Q: How does a small helical binder grip a surface where nonpolar side chains lie among charged ones and exposed loop backbone? The target here is an oxidoreductase.

Target: MASTIYDAVGGLPALVRLAHAWHERSLSDPVVAHAFSHGYHPDHTRRLAAYWAEALGGPALYTASVTTESHVVRLHSGNGEHREMDERAVACFESALDDVGLDAEPDLREALVRYFTWATAYMATYHGSADEVPDGLTVPKWSWDGLVGGTDSRPGRPQPQ

Starting 63-residue minibinder: PPPETQLERFLRRSREFVDRMRRNVEEAQRTGTNDPRVRYATPEEIERTYREFAELMRERFGN

Here is the predicted structure of the unmutated complex.
Amino acid sequence: MASTIYDAVGGLPALVRLAHAWHERSLSDPVVAHAFSHGYHPDHTRRLAAYWAEALGGPALYTASVTTESHVVRLHSGNGEHREMDERAVACFESALDDVGLDAEPDLREALVRYFTWATAYMATYHGSADEVPDGLTVPKWSWDGLVGGTDSRPGRPQPQ
Amino acid sequence: PPPETQLERFLRRSREFVDRMRRNVEEAQRTGTNDPRVRYATPEEIERTYREFAELMRERFGN
């Protein structure tokens, strides 16, 4: 078993394929598609793959080249609770894992489902207002054992003020 | 000349993204701001990612 989920999944090229598959599945779901303004956004696919790479133990490409974690959390904030959309987004992700052949890797598949489910809930932490999102958030890191540094990590714990 | 197609725009933006990633890694190495617990992409990883993404997009939009 590779030491990181990033290496086990096949690195950044594999994450690009997965992000592409998830984007296609999301566009086919009428509830989740609401989060994609007008169809397929190749820039979103690239940014998402870079984000997943950083979160799953790969290279720190997202925060070095795109934007801060606080900005990402703000983009997902202030929309109230959207439990059905989140549940459907997770189901789309499960389908995307199968689309790229990860149904043949059940332990890896489960680890990725756990990550995405957690990440979806994490992005909803500030559902009441984007103004509550603190500066200085870092991309949460996820391993085979779950959230890295969860005992002292600040995913969803940062001061809202 | 004709306007940039969606595929052409996407490939151009992908090249820009890859170039920015490369520059950011080089700057971190030059200034010594690398976090030793953080993995930085190699030039080979960056280029493979561009090629994979370009192939996907040509398949998706190049018909």

A: It has to cover the nonpolar patches while leaving polar groups with partners or water. Every structure and outcome here is a model's prediction, with no binding measurements behind it.

Q: What does F53Y do, in the binder's second helix?

A: Predicted affinity falls. Phe53 lies against the target's Val16, Pro42, Thr45 and Arg46, and the tyrosine variant has no reliable pose. Burying the added hydroxyl may be costly.

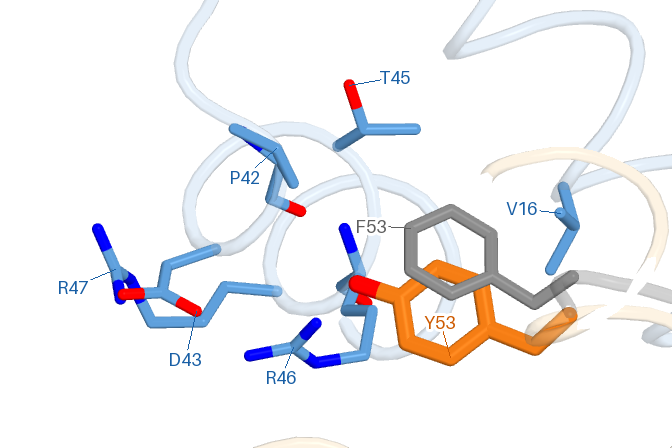
F53Y overlaid on the earlier pose, with the old side chain gray, the new one orange, and target residues including Val16, Pro42 and Arg46 blue. Throughout, dashed lines are the polar contacts of just the one model drawn; the text counts only contacts that most of the models share.

Q: And R60L, farther along that helix?

A: It scores below the start. Arg60 touches target His20 and forms a salt bridge with Glu24. Leucine's placement is uncertain, but it cannot supply that charge.

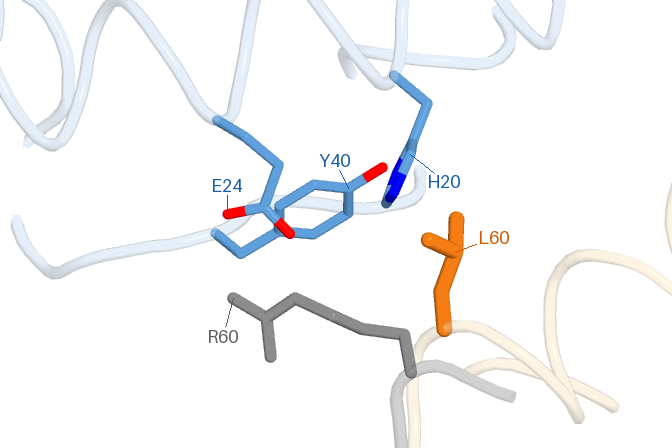
R60L on the earlier pose, near target His20 and Glu24.

Q: What about R60K, which keeps the charge?

A: This too is expected to hurt. No dependable pose emerges, though the result suggests that arginine's reach or flat guanidinium group matters beyond charge.

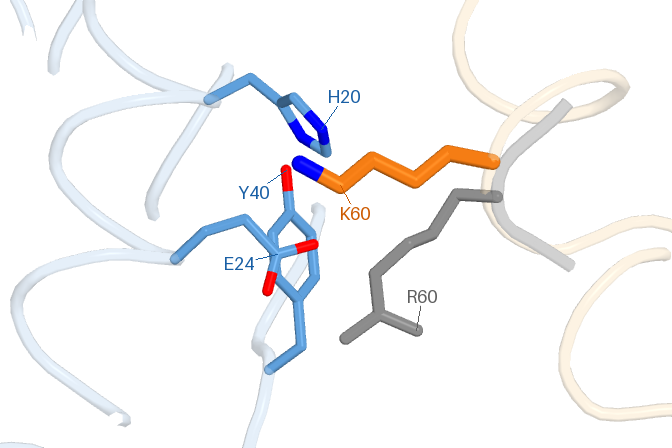
R60K on the earlier pose, beside target His20 and Glu24.

Q: How does F10L+R39M+R48W fare?

A: It is predicted to bind more weakly. Originally, Phe10 meets target Pro42, Arg48 meets target Pro13, and the loop residue Arg39 pairs with target Asp7. Methionine cannot keep that salt bridge, but the pose is unclear and no replacement can be singled out.

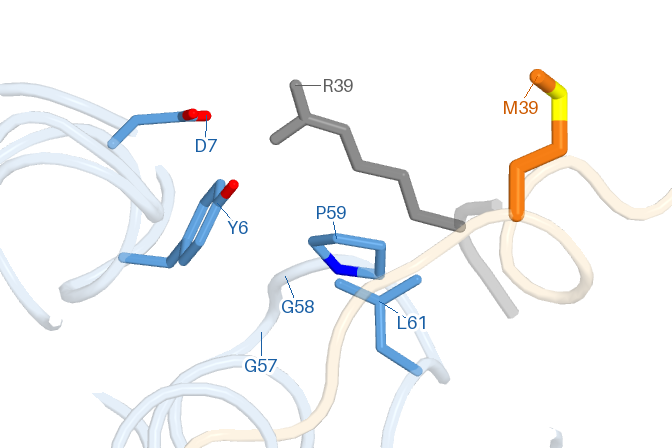
R39M on the earlier pose, near target Tyr6, Asp7 and Pro59.

Q: And R39G+E45D+R60E?

A: Predicted affinity drops. Glu45 only grazes target Tyr6, whereas the arginines pair with target Asp7 and Glu24. The model cannot place this variant; a looser loop and repulsion from Glu24 are both plausible.

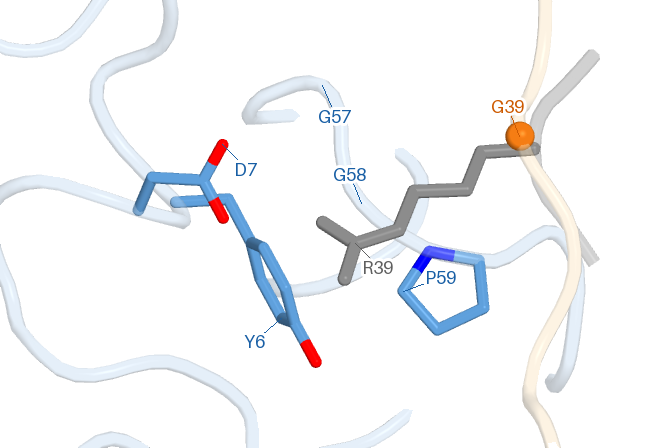
R39G on the earlier pose, beside target Tyr6 and Asp7.

Q: What happens with F61Y, near the second helix's end?

A: Binding is less likely, by the model. Phe61 rests on target Tyr40, and without a trustworthy new pose, contacts cannot explain the hydroxyl's cost.

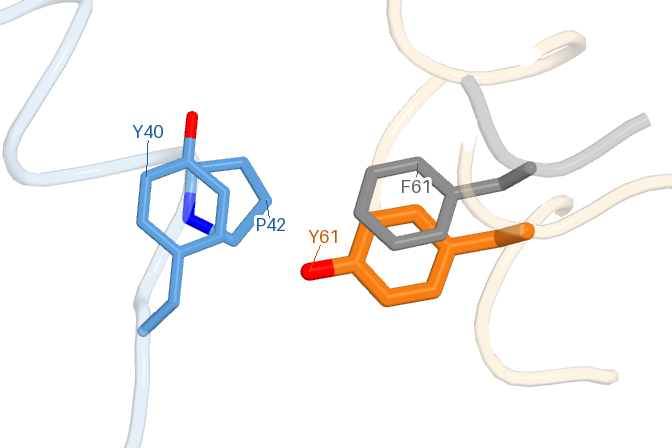
F61Y with target Tyr40 and Pro42.

Q: And L56F, in the same helix?

A: It scores below the start. Leu56 fits against target Val16, Arg17 and His20. A rigid ring may be too bulky there, although its position is unresolved.

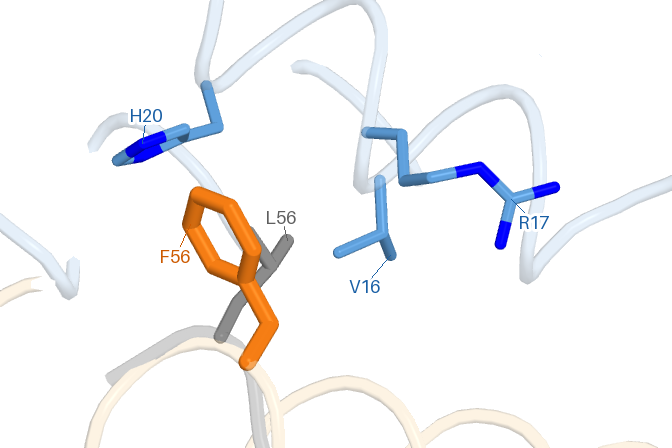
L56F on the earlier pose, against target Val16, Arg17 and His20.

Q: What about R13Y+R20T+F53Y?

A: The combination is expected to hurt, and leaves the pose in doubt. In the first helix, Arg13 pairs with target Asp43, and Arg20 hydrogen-bonds to the backbone of target Ser65. Replacing them may matter, but F53Y is already unfavorable alone.

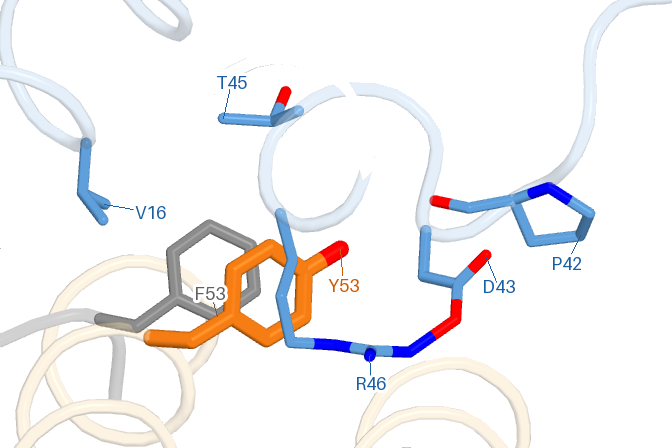
F53Y among target Val16, Pro42, Thr45 and Arg46.

Q: What does A41S do in the binder's loop?

A: Predicted affinity falls. Ala41 touches target Pro59 and Leu61. Serine has no settled placement, and its hydroxyl probably suits those nonpolar neighbors poorly.

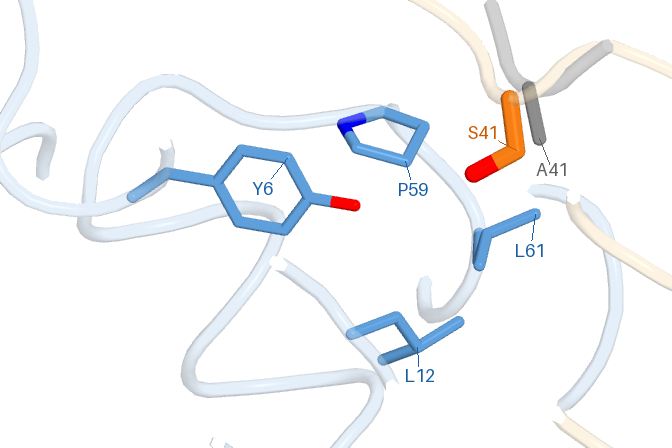
A41S on the earlier pose, near target Pro59 and Leu61.

Q: And R20L+A41L+F61Q?

A: It is predicted to bind more weakly, so the start remains the working design. The step changes the partners of target Ser65, Pro59, Leu61 and Tyr40 together. With no clear pose, lost interactions cannot be separated from possible crowding.

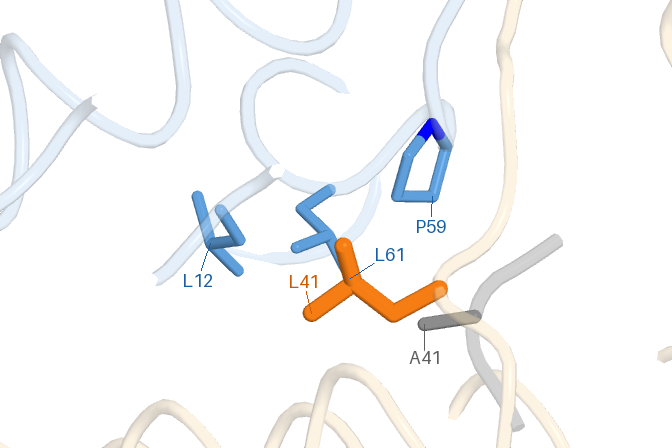
A41L on the earlier pose, near target Leu12, Pro59 and Leu61.

Q: How about T49F, in the second helix?

A: Predicted affinity rises, and this becomes the working design. Thr49 touches only target Leu12, while Phe49 also reaches the target's Val16, Arg46 and Ala49. The broader packing seems to outweigh losses in the binder's loop, where Val38 leaves target Ala60 and Arg39 leaves target Tyr6 and Asp7.

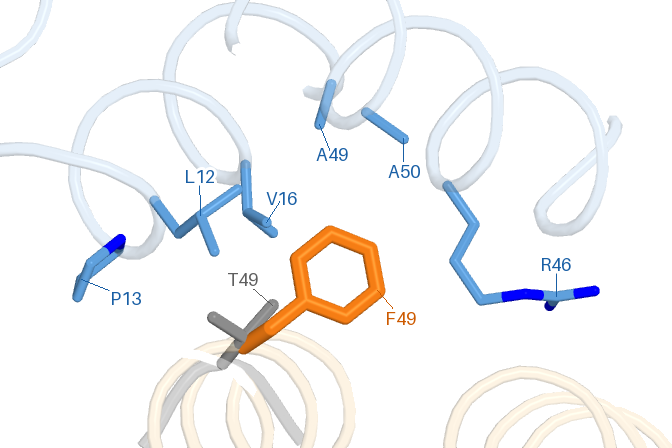
T49F among target Leu12, Val16, Arg46 and Ala49.

Q: From there, what does R13A+S14E+F53W do?

A: It scores far below the working design. Ala13 loses the salt bridge to target Asp43, while Glu14 forms one with target Arg46. Trp53 hydrogen-bonds to the backbone of target Pro42 but gives up Thr45. New polar contacts evidently do not guarantee a gain, though the responsible replacement is unknown.

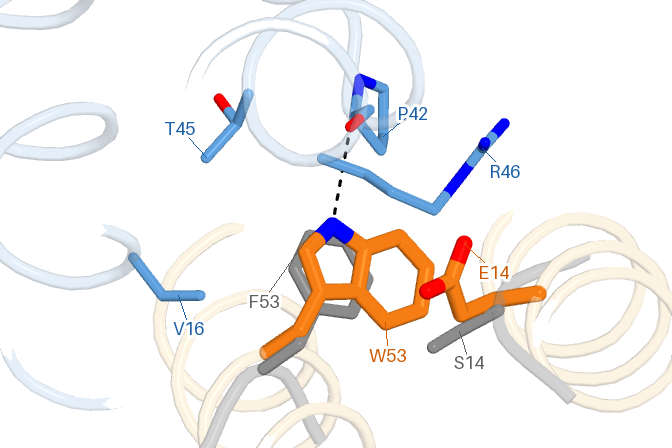
F53W and S14E with target Pro42, Thr45 and Arg46.

Q: And F61Y, now that Phe49 is present?

A: It is again expected to hurt. The ring moves from target Tyr40 to Pro42, and binder Ala41 loses touch with target Leu61. The hydroxyl may shift how the binder sits.

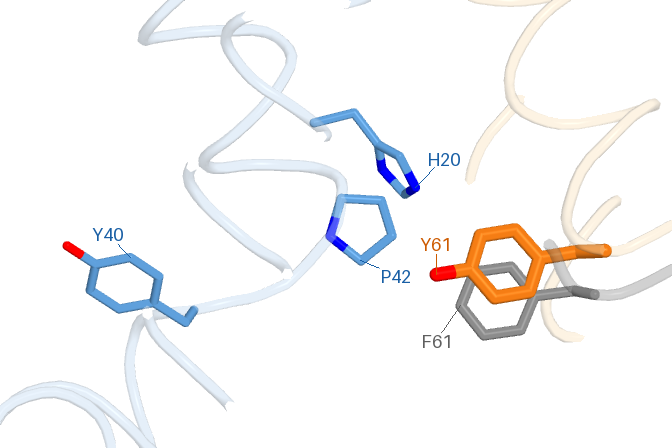
F61Y near target His20, Tyr40 and Pro42.

Q: What about F53Y in this background?

A: Predicted affinity falls sharply. Phe53 here lies against target Pro42, Thr45 and Arg46, and the variant cannot be placed reliably. This site appears to prefer a ring without a polar group.

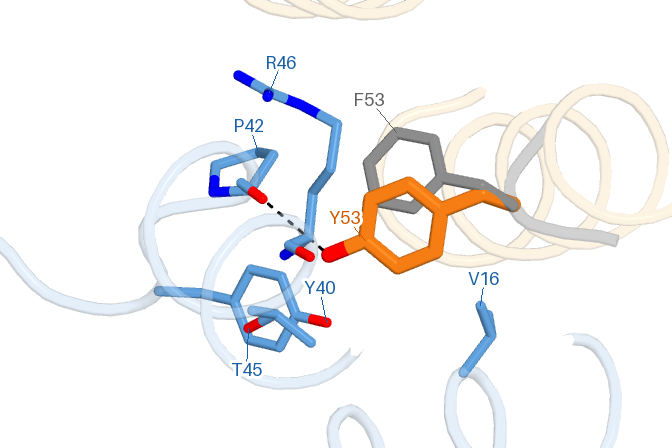
F53Y beside target Pro42, Thr45 and Arg46.

Q: How does F49E+E52R+R60T compare?

A: Binding is far less likely, by the model, and the pose is uncertain. Phe49 covers target Leu12 and Val16, Glu52 touches target Pro13 and Val16, and Arg60 pairs with target Glu24. Charge on a nonpolar patch, a charge reversal and a missing salt bridge could all contribute.

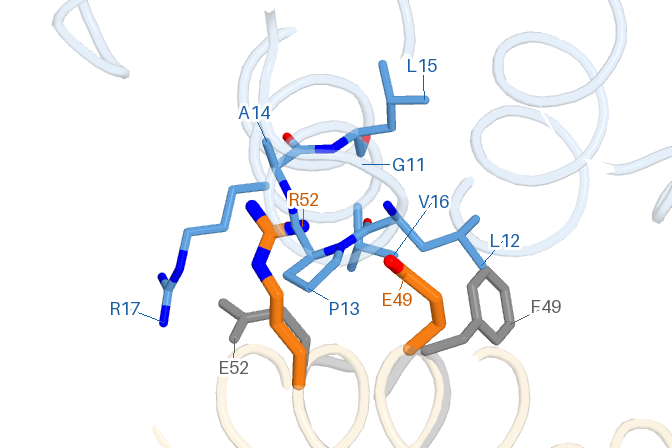
F49E and E52R on the earlier pose, near target Leu12, Pro13, Val16 and Arg17.

Q: And A41P, back in the loop?

A: It is predicted to bind much more tightly and is carried forward. Ala41 touches only target Leu61 in the working design, while Pro41 adds target Ala60 and Ala64. Proline offers compact nonpolar surface and restricts the backbone, which may hold the loop in a shape that fits.

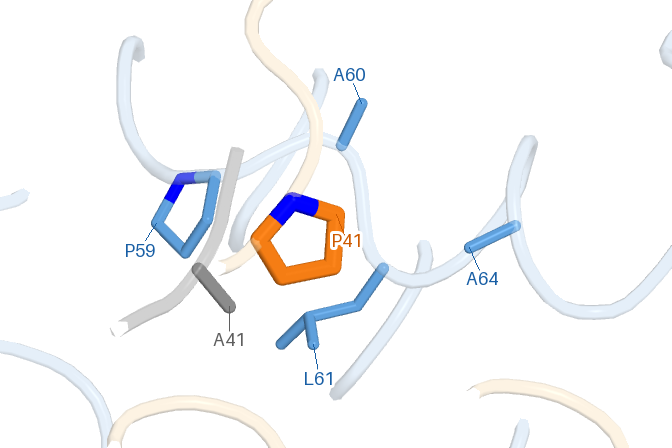
A41P with target Ala60, Leu61 and Ala64.

Q: What does E45Q do, early in the second helix?

A: Predicted affinity is essentially unchanged, so Glu45 stays. Either side chain rests on target Pro59, suggesting that the charge matters little. Binder Val38 gains target Thr63, while binder Arg39 loses Pro59.

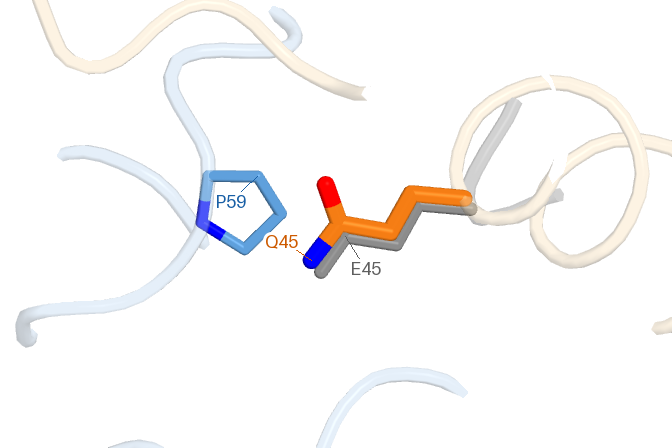
E45Q beside target Pro59.

Q: And F10E, in the first helix?

A: It scores above the working design and is kept. Phe10's packing against target Pro42 gives way to a salt bridge with target Arg46, a plausible source of the gain. Binder Arg13 trades its bridge with target Asp43 for contact with Pro42, and binder Phe17 gains target Asp43 and Ala50. The binder's Phe49 and Phe53 lose target Val16 and Pro42, respectively.

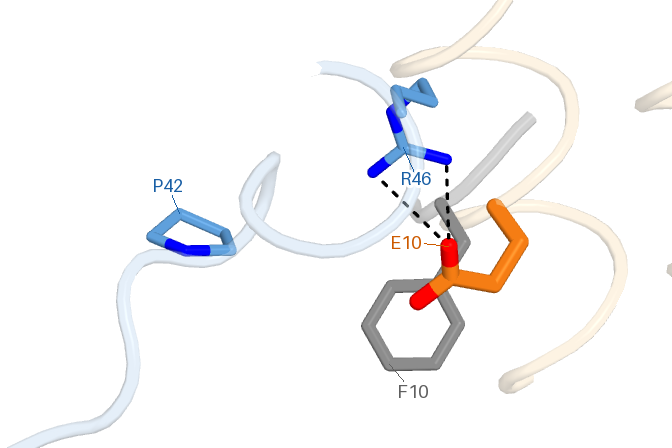
F10E with target Pro42 and Arg46.

Q: What about F49T+E55V+L56V?

A: Together they are expected to help, and all are kept. Thr49 retains only target Leu12 from the ring's broad patch, while binder Phe53 now reaches Leu12 too. Position 55 hardly meets target Arg17 before or after. Val56 exchanges target His20 for Pro13, keeping Val16 and Arg17. Smaller side chains may let the helix settle differently, but no single replacement earns the credit, especially as Phe49 scores above threonine in the earlier background.

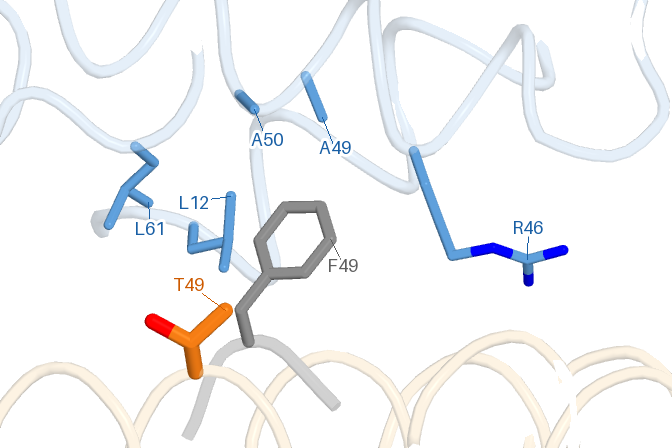
F49T among target Leu12, Arg46, Ala49, Ala50 and Leu61.

Q: Which design comes out best overall?

A: The one carrying F10E+A41P+E55V+L56V, which scores far above the start and has a confidently modelled interface.

Its sequence: PPPETQLERELRRSREFVDRMRRNVEEAQRTGTNDPRVRYPTPEEIERTYREFAVVMRERFGN

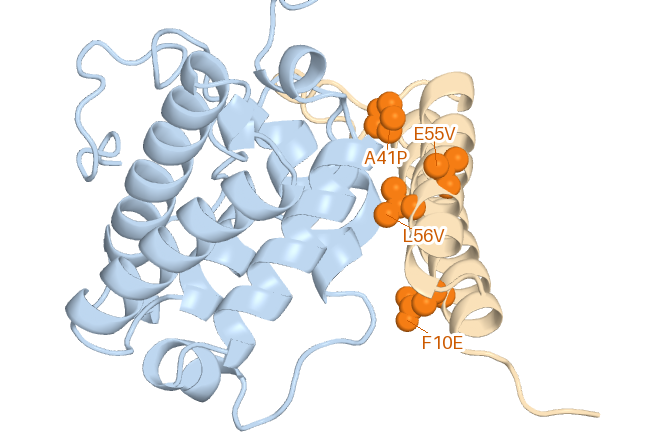
The final complex, with the target pale blue, the binder pale orange and side chains that differ from the start as orange spheres.

Q: So what does this target want from a binder?

A: The predictions favor proline at binder position 41, against target Leu61 and Ala64, and matched charges: glutamate at 10 for target Arg46, and arginine at 60 for target Glu24. The binder's Phe17 and Phe53 supply aromatic packing around target Arg46, while its Asn24 and Arg39 hydrogen-bond to the target's backbone. Position 56 appears to suit a modest aliphatic side chain, and 49 takes phenylalanine or threonine, perhaps depending on its neighbors.

The model disfavors tyrosine at binder position 53 or 61, serine at 41, phenylalanine at 56, and replacing Arg60, even with lysine.